The binder covers a largely helical surface of its target, a coil-containing protein from an unclassified Zobellviridae virus, together with the loop at the target's N-terminus. The binder is a nanobody (VHH) of 126 residues, numbered sequentially along the chain rather than by an antibody scheme. All structures and binding effects described here are inferred by computation, not observed in experiments.

Target sequence: MKTNLPTSKRQLKKLHAKWTSGELTVVLNRHTAAGNDKGVANTEKLIALAVEYEGVLTADAAHKAELDASRPEREKKANAAMTKRMGVSKEKFLAAKAK

Starting binder sequence: QVQLVESGGGSVQAGGSLRLSCAASGNTDSIYAMGWFRQAPGKEREGVAALSDFLGLTYYADSVKGRFTVSLDNAKNTVYLQMNSLKPEDTALYYCAAADSPLGPSEYLSGNYDYWGQGTQVTVSA

In silico complex, binder last:
């Protein structure tokens, strides 16, 4: 059976979908109470990996929230630039039709 | 791919003991959890016992706690179910199952496993 720590981002993502750092802390407490030193050491390593991965998720969520919060202004600027380009194109079109 | 072969089923009188074995072969390093399930005639399949060597955890159905023990011999890729103090209500076809992805805390006895054995019959006479 699998005995190694997650070695890839994909493995870590799969594990974290089922076991958050908080849930792994409950496992750590069970091993501590049972005197299972190997279980304690392994679970501590898993918690550290889960916390690091959760930090990545938090940073990604913060970045996405920042992008979403700026969306109305970014869209406003993009629409203005599009309108300006379309205005220039309209001038070229009207000029081409003048015969 | 994982293949699972159960053995150790049979007939015993109430109060007796049996030990079931499940030998796993193939890509066994990808297995996150193994479990034992049972199905009696006219009933739905139910989880009995499961383990995750990766997390060092074992799980048991309430109906078998204190009587059944699941264990792993990782060198042989074999999971055992030691069944003690057997009751007629334990009569069922017993299946071994393996998961090749992580299972959450509430999923070990739910039957969402990727690989299944063909089953071994356990019959407990009054």
């Amino acid at each position: 059976m699998k005995t190694n720590l997650p070695t890839s981002k994909r493995q870590l993502k799969k594990l974290h979908a089922k076991w958050t750092s908080g849930e792994l802390t409950v496992v750590l407490n069970r091993h501590t109470a049972a005197g299972n030193d190997k279980g304690v050491a392994n679970t501590e390593k898993l918690i550290a990996l889960a916390v690091e991965y959760e930090g990545v998720l938090t940073a990604d969520a913060a970045h996405k929230a920042e992008l979403d919060a700026s969306r109305p202004e970014r869209e406003k600027k993009a629409n203005a630039a599009m309108t300006k380009r379309m205005g220039v194109s309209k001038e070229k079109f009207l000029a081409a039709k003048a015969k | 791919q994982v293949q699972l072969v159960e053995s150790g089923g049979g007939s015993v009188q109430a109060g007796g003991s049996l030990r079931l074995s499940c030998a796993a072969s193939g890509n066994t390093d990808s297995i996150y959890a193994m479990g034992w399930f049972r199905q009696a005639p006219g009933k739905e399949r139910e989880g009995v016992a499961a383990l995750s060597d990766f997390l060092g955890l074992t799980y048991y159905a309430d109906s078998v706690k204190g009587r059944f023990t699941v264990s792993l011999d990782n060198a042989k890729n074999t999971v055992y179910l030691q069944m003690n103090s057997l009751k007629p209500e334990d009569t069922a076809l017993y299946y071994c199952a393996a998961a090749d992805s992580p299972l959450g805390p509430s999923e070990y006895l739910s039957g969402n496993y990727d690989y299944w054995g063909q089953g071994t019959q356990v019959t407990v006479s009054a």

In the starting model, CDR1 and nearby framework residues meet the target's Met1 and Lys2. CDR2 lies against the helices, and CDR3 reaches the stretch from target Lys14 to Trp19. Each round makes substitutions in the parent sequence, meaning the best design so far, and is judged against it.

In round 1, predicted binding strength for F54M/L57K is far lower than for the parent sequence. Both positions are in CDR2, where Phe54 rests against target Lys2, Pro6, Leu15 and Leu46, and Leu57 against Trp19 and Val27. The variant cannot be placed on the target with confidence. Losing an aromatic ring and putting a charge on a nonpolar patch are both plausible costs, but the pair does not separate them.

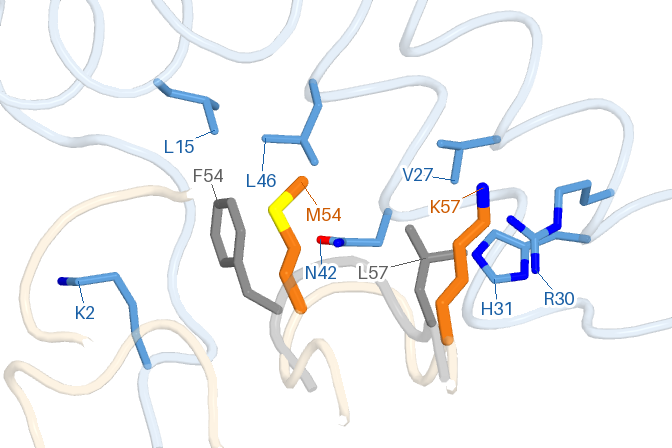
F54M/L57K laid onto the earlier pose near target Leu15, Val27 and Leu46, with old side chains gray, new ones orange and target residues blue. Throughout, dashed lines are the polar contacts of just the one model drawn; the text goes by what most predictions agree on, which may be fewer bonds.

In round 2, P102Q/G104W is predicted to underperform the parent sequence by a wide margin. In CDR3, Pro102 lies against target Lys14, Leu15 and Lys18, while Gly104 only grazes Lys18 and Trp19. No reliable pose emerges for the variant. Glutamine may suit a nonpolar contact poorly, or tryptophan may not fit where glycine sits.

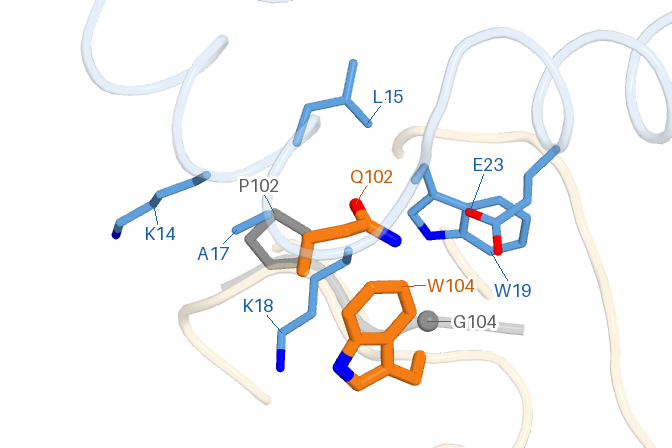
P102Q/G104W with target Lys14, Leu15, Lys18 and Trp19.

Modelled binding with G56D/G104S worsens in round 3. Gly56 in CDR2 has only a glancing contact with target His31, and Gly104 is similarly marginal. The variant's placement is uncertain, so contacts offer no explanation. Both substitutions remove a glycine, which can adopt backbone angles that other residues resist.

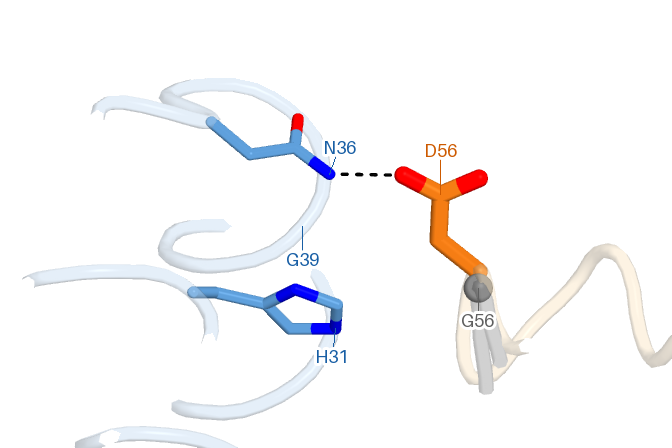
G56D with target His31, Asn36 and Gly39.

With T58P introduced in round 4, predicted affinity falls. Thr58 in CDR2 merely brushes target Arg30, and the variant has no dependable pose. Proline removes a backbone NH and restricts the chain, so it may disturb the neighboring residues that do meet the target.

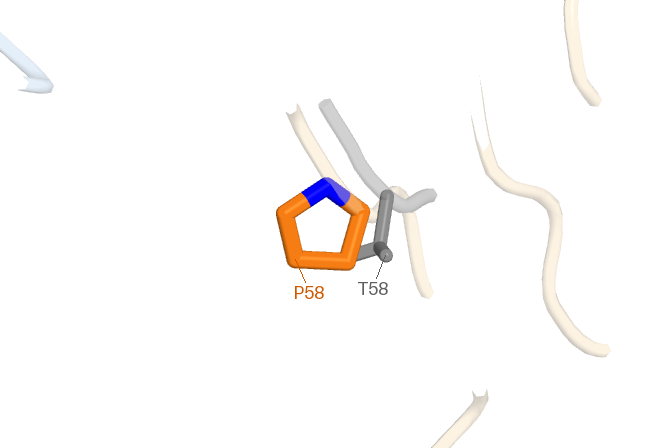
T58P, with no target residue near enough to be drawn.

In round 5, computed binding strength for D29N seems level with the parent sequence. Asp29 in CDR1 lightly touches target Met1 and Lys2, and asparagine keeps only the faint contact with Lys2. The negative charge appears to contribute little here, and the starting design remains the parent sequence.

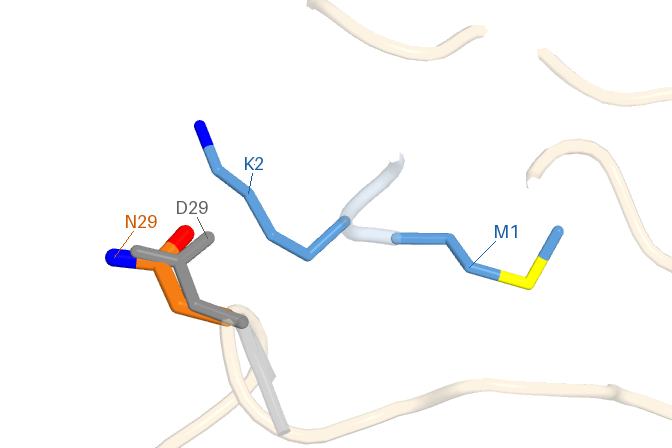
D29N with target Met1 and Lys2.

In round 6, Y59S/L103I is expected to underperform the parent sequence. Tyr59 in CDR2 skims target Trp19, whereas serine makes no lasting contact. In CDR3, Ile103 keeps the backbone hydrogen bond that Leu103 makes to Trp19. Binder Tyr108 gains contact with Trp19, but Glu107 stops lying against target Lys18. This suggests a shift in CDR3, though either substitution could be responsible.

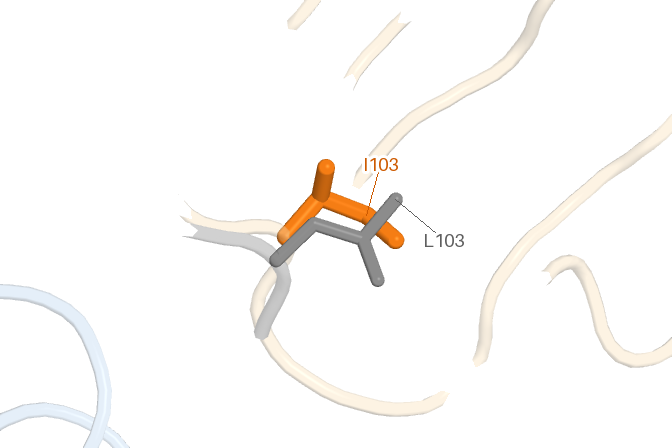
L103I, with no target residue within drawing range.

Predicted binding with S30G/G56Q improves in round 7. Position 30 in CDR1 has no stable target contact as either serine or glycine. Gln56, however, reaches well beyond the old glycine, hydrogen bonding to target Asn36 and lying against Lys38 and Gly39. Binder Asp53 also gains a salt bridge to Lys38, while framework Asn74 loses its hydrogen bond to the Met1 backbone. A long, neutral amide plausibly suits this polar patch, but Gly30 may also help by changing the shape of CDR1. Both substitutions enter the parent sequence.

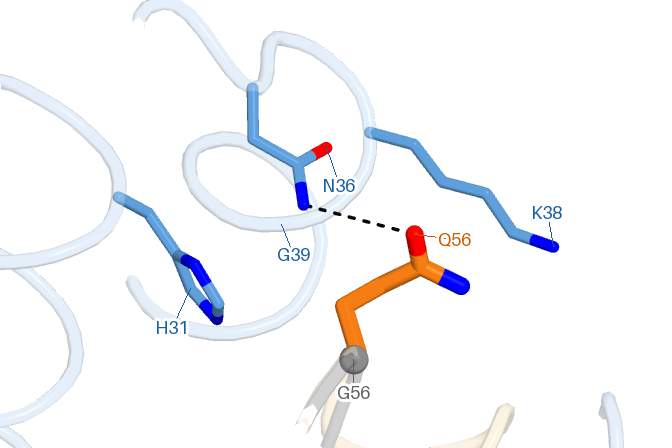
G56Q with target His31, Asn36, Lys38 and Gly39.

With L57Y introduced in round 8, predicted affinity drops sharply. Leu57 fits against target Trp19 and Val27, and the tyrosine variant yields no trustworthy pose. This time position 57 changes alone. Together with the lysine in round 1, the result suggests a site that prefers a compact aliphatic side chain to a larger or more polar one.

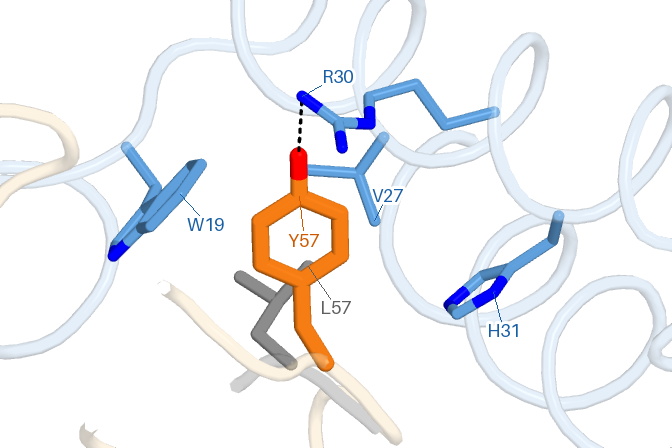
L57Y with target Trp19, Val27, Arg30 and His31.

In round 9, modelled binding strength for L103G is lower than for the parent sequence. The backbone hydrogen bond to target Trp19 survives, so the contacts do not account for the loss. Leucine may help hold CDR3 in shape, a role that flexible glycine, and perhaps the beta-branched isoleucine of round 6, would fill less well.

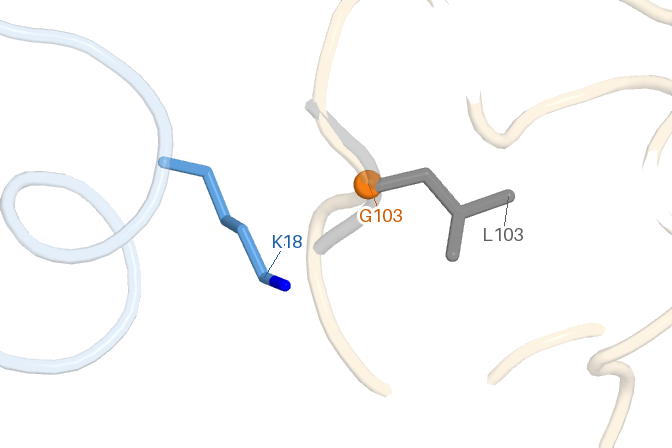
L103G with target Lys18.

In round 10, Y32D is predicted to outperform the parent sequence. Tyr32 in CDR1 leans on target Lys2, whereas Asp32 sits against Thr3 and hydrogen bonds to it. Around it, binder Gly30 gains a backbone-to-backbone hydrogen bond with Lys2, and Thr28 meets Met1. Phe54 gains packing on target Asn42 but leaves Leu15, and Pro102 leaves Lys14. The short carboxylate seems to let the target's N-terminal loop settle more favorably along CDR1. Y32D is carried forward.

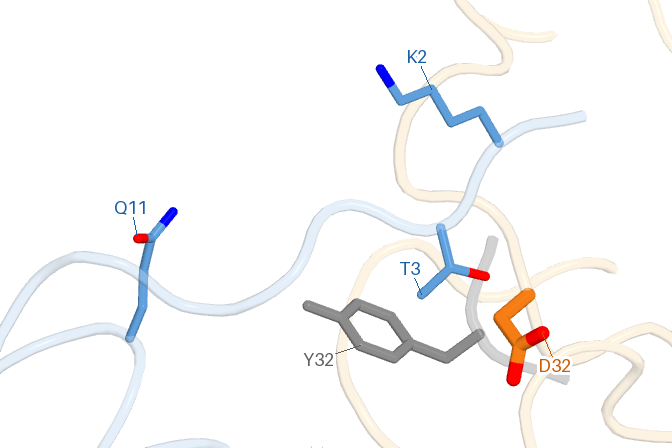
Y32D with target Lys2, Thr3 and Gln11.

Computed binding with G104S worsens in round 11. Serine turns glycine's light touch on target Lys18 into real packing, but binder Leu55 loses contact with target Thr43. All three variants that replace Gly104 fare worse, and this one isolates the position. Even a small side chain may crowd the interface or strain the CDR3 turn.

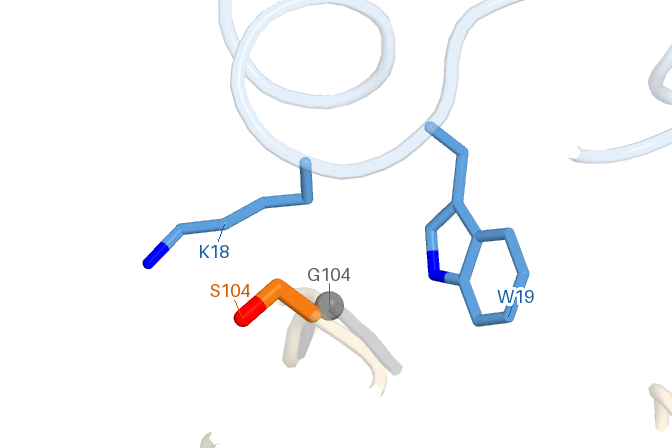
G104S with target Lys18 and Trp19.

With E107Y introduced in round 12, expected affinity falls. Glu107 in CDR3 lies along target Lys18 and forms a salt bridge with it, while tyrosine finds no steady partner. New contacts from binder Phe54 to target Lys45 and from Pro105 to Glu23 do not compensate. The lost charge pair is the likely cost.

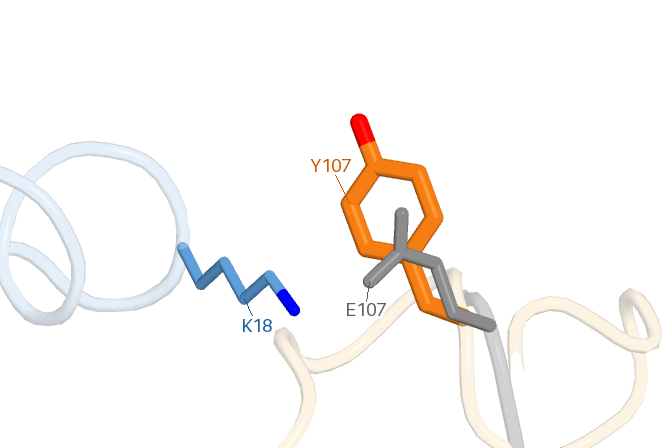
E107Y with target Lys18.

In round 13, predicted binding strength for D32Y/Q56D is much lower than for the parent sequence. Tyr32 still touches target Thr3 but lacks aspartate's hydrogen bond. Asp56 hydrogen bonds to target Asn36, yet gives up glutamine's packing on Asn36, Lys38 and Gly39. Binder Gly30 loses its bond to Lys2, and Phe54 loses both Leu5 and its backbone bond to Asn42. Ile31 gains a backbone bond to Thr3 and Phe54 returns to Leu15. Undoing Y32D probably explains part of the drop. Aspartate may also be too short at 56, although neither round containing it tests it alone.

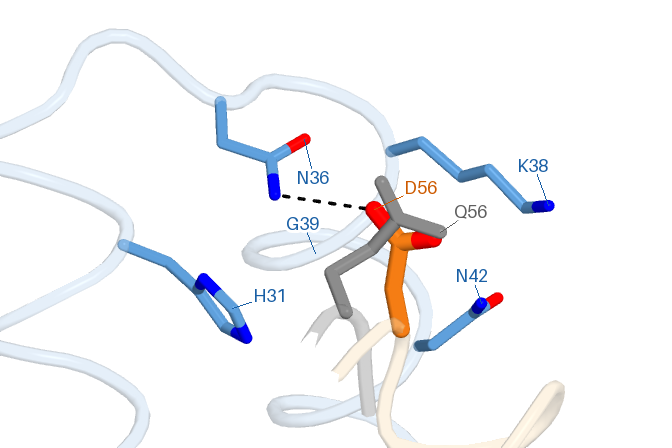
Q56D with target Asn36, Lys38, Gly39 and Asn42.

In round 14, F54Y is predicted to roughly match the parent sequence. Tyrosine keeps phenylalanine's contacts with target Thr3, Leu5, Asn42 and Leu46, along with the backbone hydrogen bond to Asn42, though binder Leu55 loses Thr43. The ring appears to do the work, and the hydroxyl brings no evident benefit. Phe54 stays.

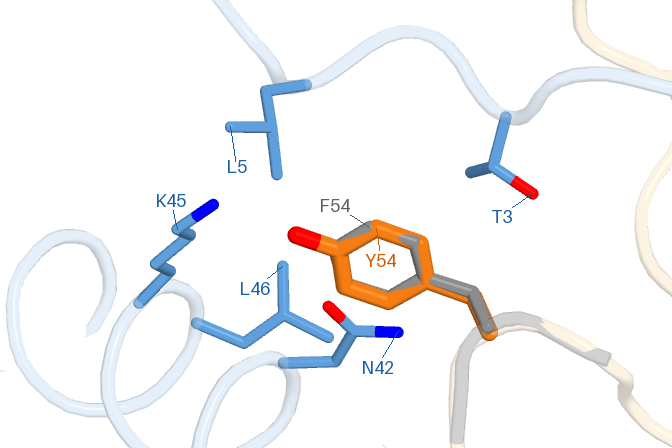
F54Y with target Thr3, Leu5, Asn42, Lys45 and Leu46.

Modelled binding with D32T worsens greatly in round 15. Threonine hardly reaches target Thr3, and the hydrogen bond made by Asp32 disappears. As in round 13, binder Gly30 loses its backbone bond to Lys2 while Ile31 gains one to Thr3. Leu55 also loses Thr43. Being small and polar is apparently not enough here, since neither threonine nor tyrosine reproduces the arrangement seen with aspartate.

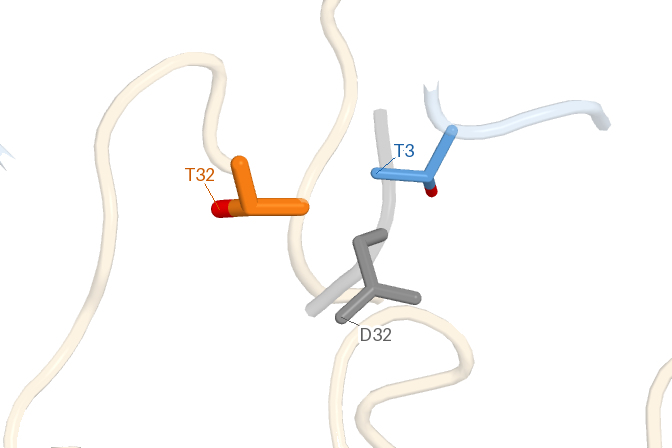
D32T with target Thr3.

With D53N introduced in round 16, predicted affinity holds about steady. Asp53 in CDR2 forms a salt bridge with target Lys38, whereas Asn53 hydrogen bonds to the Thr3 backbone and rests on Asn4. Binder Phe54 trades Thr3 for Asn4 and Pro6, and Leu57 gains His31, while the hydrogen bonds from Gly30 and Asp32 are lost. The new contacts seem to offset the old, suggesting that none of the lost bonds is indispensable. Asp53 is retained.

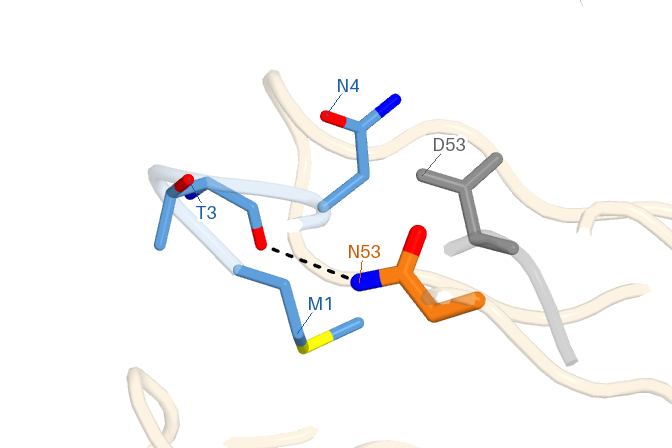
D53N with target Met1, Thr3 and Asn4, the old binder laid onto the new pose.

In round 17, computed binding strength for P102W is higher than for the parent sequence. Pro102 touches target Leu15 and Lys18. Tryptophan keeps both and extends to Thr3, Leu5 and Leu46, while binder Leu55 gains contact with Leu24. The broad indole appears to fill a mostly nonpolar space between the N-terminal loop and the helices, which proline only partly occupies and the glutamine of round 2 would suit poorly. P102W is kept.

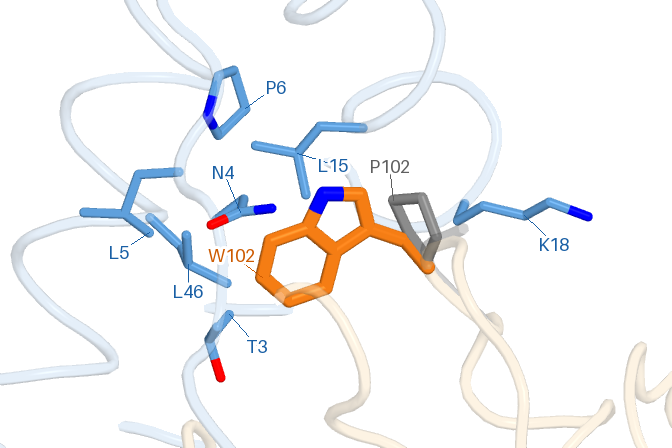
P102W with target Thr3, Leu5, Leu15, Lys18 and Leu46.

The best design overall is S30G/Y32D/G56Q/P102W. It is predicted to bind far better than the starting design, and its interface is modelled with confidence.

Final binder sequence: QVQLVESGGGSVQAGGSLRLSCAASGNTDGIDAMGWFRQAPGKEREGVAALSDFLQLTYYADSVKGRFTVSLDNAKNTVYLQMNSLKPEDTALYYCAAADSWLGPSEYLSGNYDYWGQGTQVTVSA

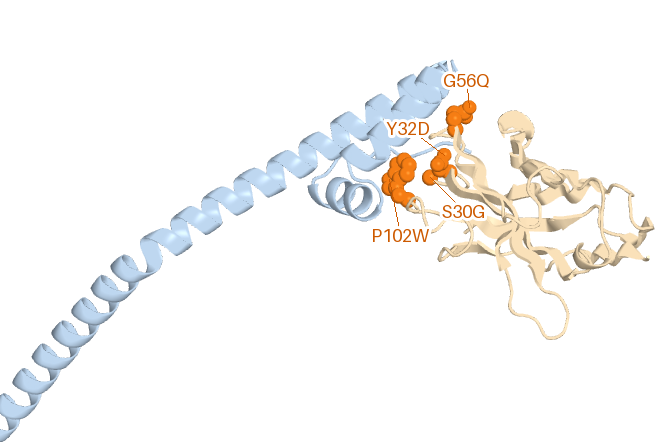
The whole final complex, with the target pale blue, the binder pale orange and the side chains that differ from the start as orange spheres.

The predictions favor a nonpolar center on this target. Binder Trp102 and an aromatic ring at 54, either phenylalanine or tyrosine, share target Leu5 and Leu46. Leu55 and Leu57 cover the area around Trp19, Leu24 and Val27, and Pro105 also rests on Trp19. At the target's N-terminus, binder Thr28, Ile31, Met34 and Leu72 surround Met1, although none of these is varied.

Around that center, the models favor specific polar partners: Asp32 for target Thr3, Glu107 for Lys18, and Gln56 for the Asn36 to Gly39 patch, with the caveat that Gln56 arrives together with Gly30. Positions 29 and 53 accept either aspartate or asparagine. The predictions argue against tyrosine or threonine at 32, tyrosine at 57 or 107, proline at 58, glycine at 103 and replacing Gly104. Lysine at 57 and aspartate at 56 also look unfavorable, but that evidence comes only from paired substitutions.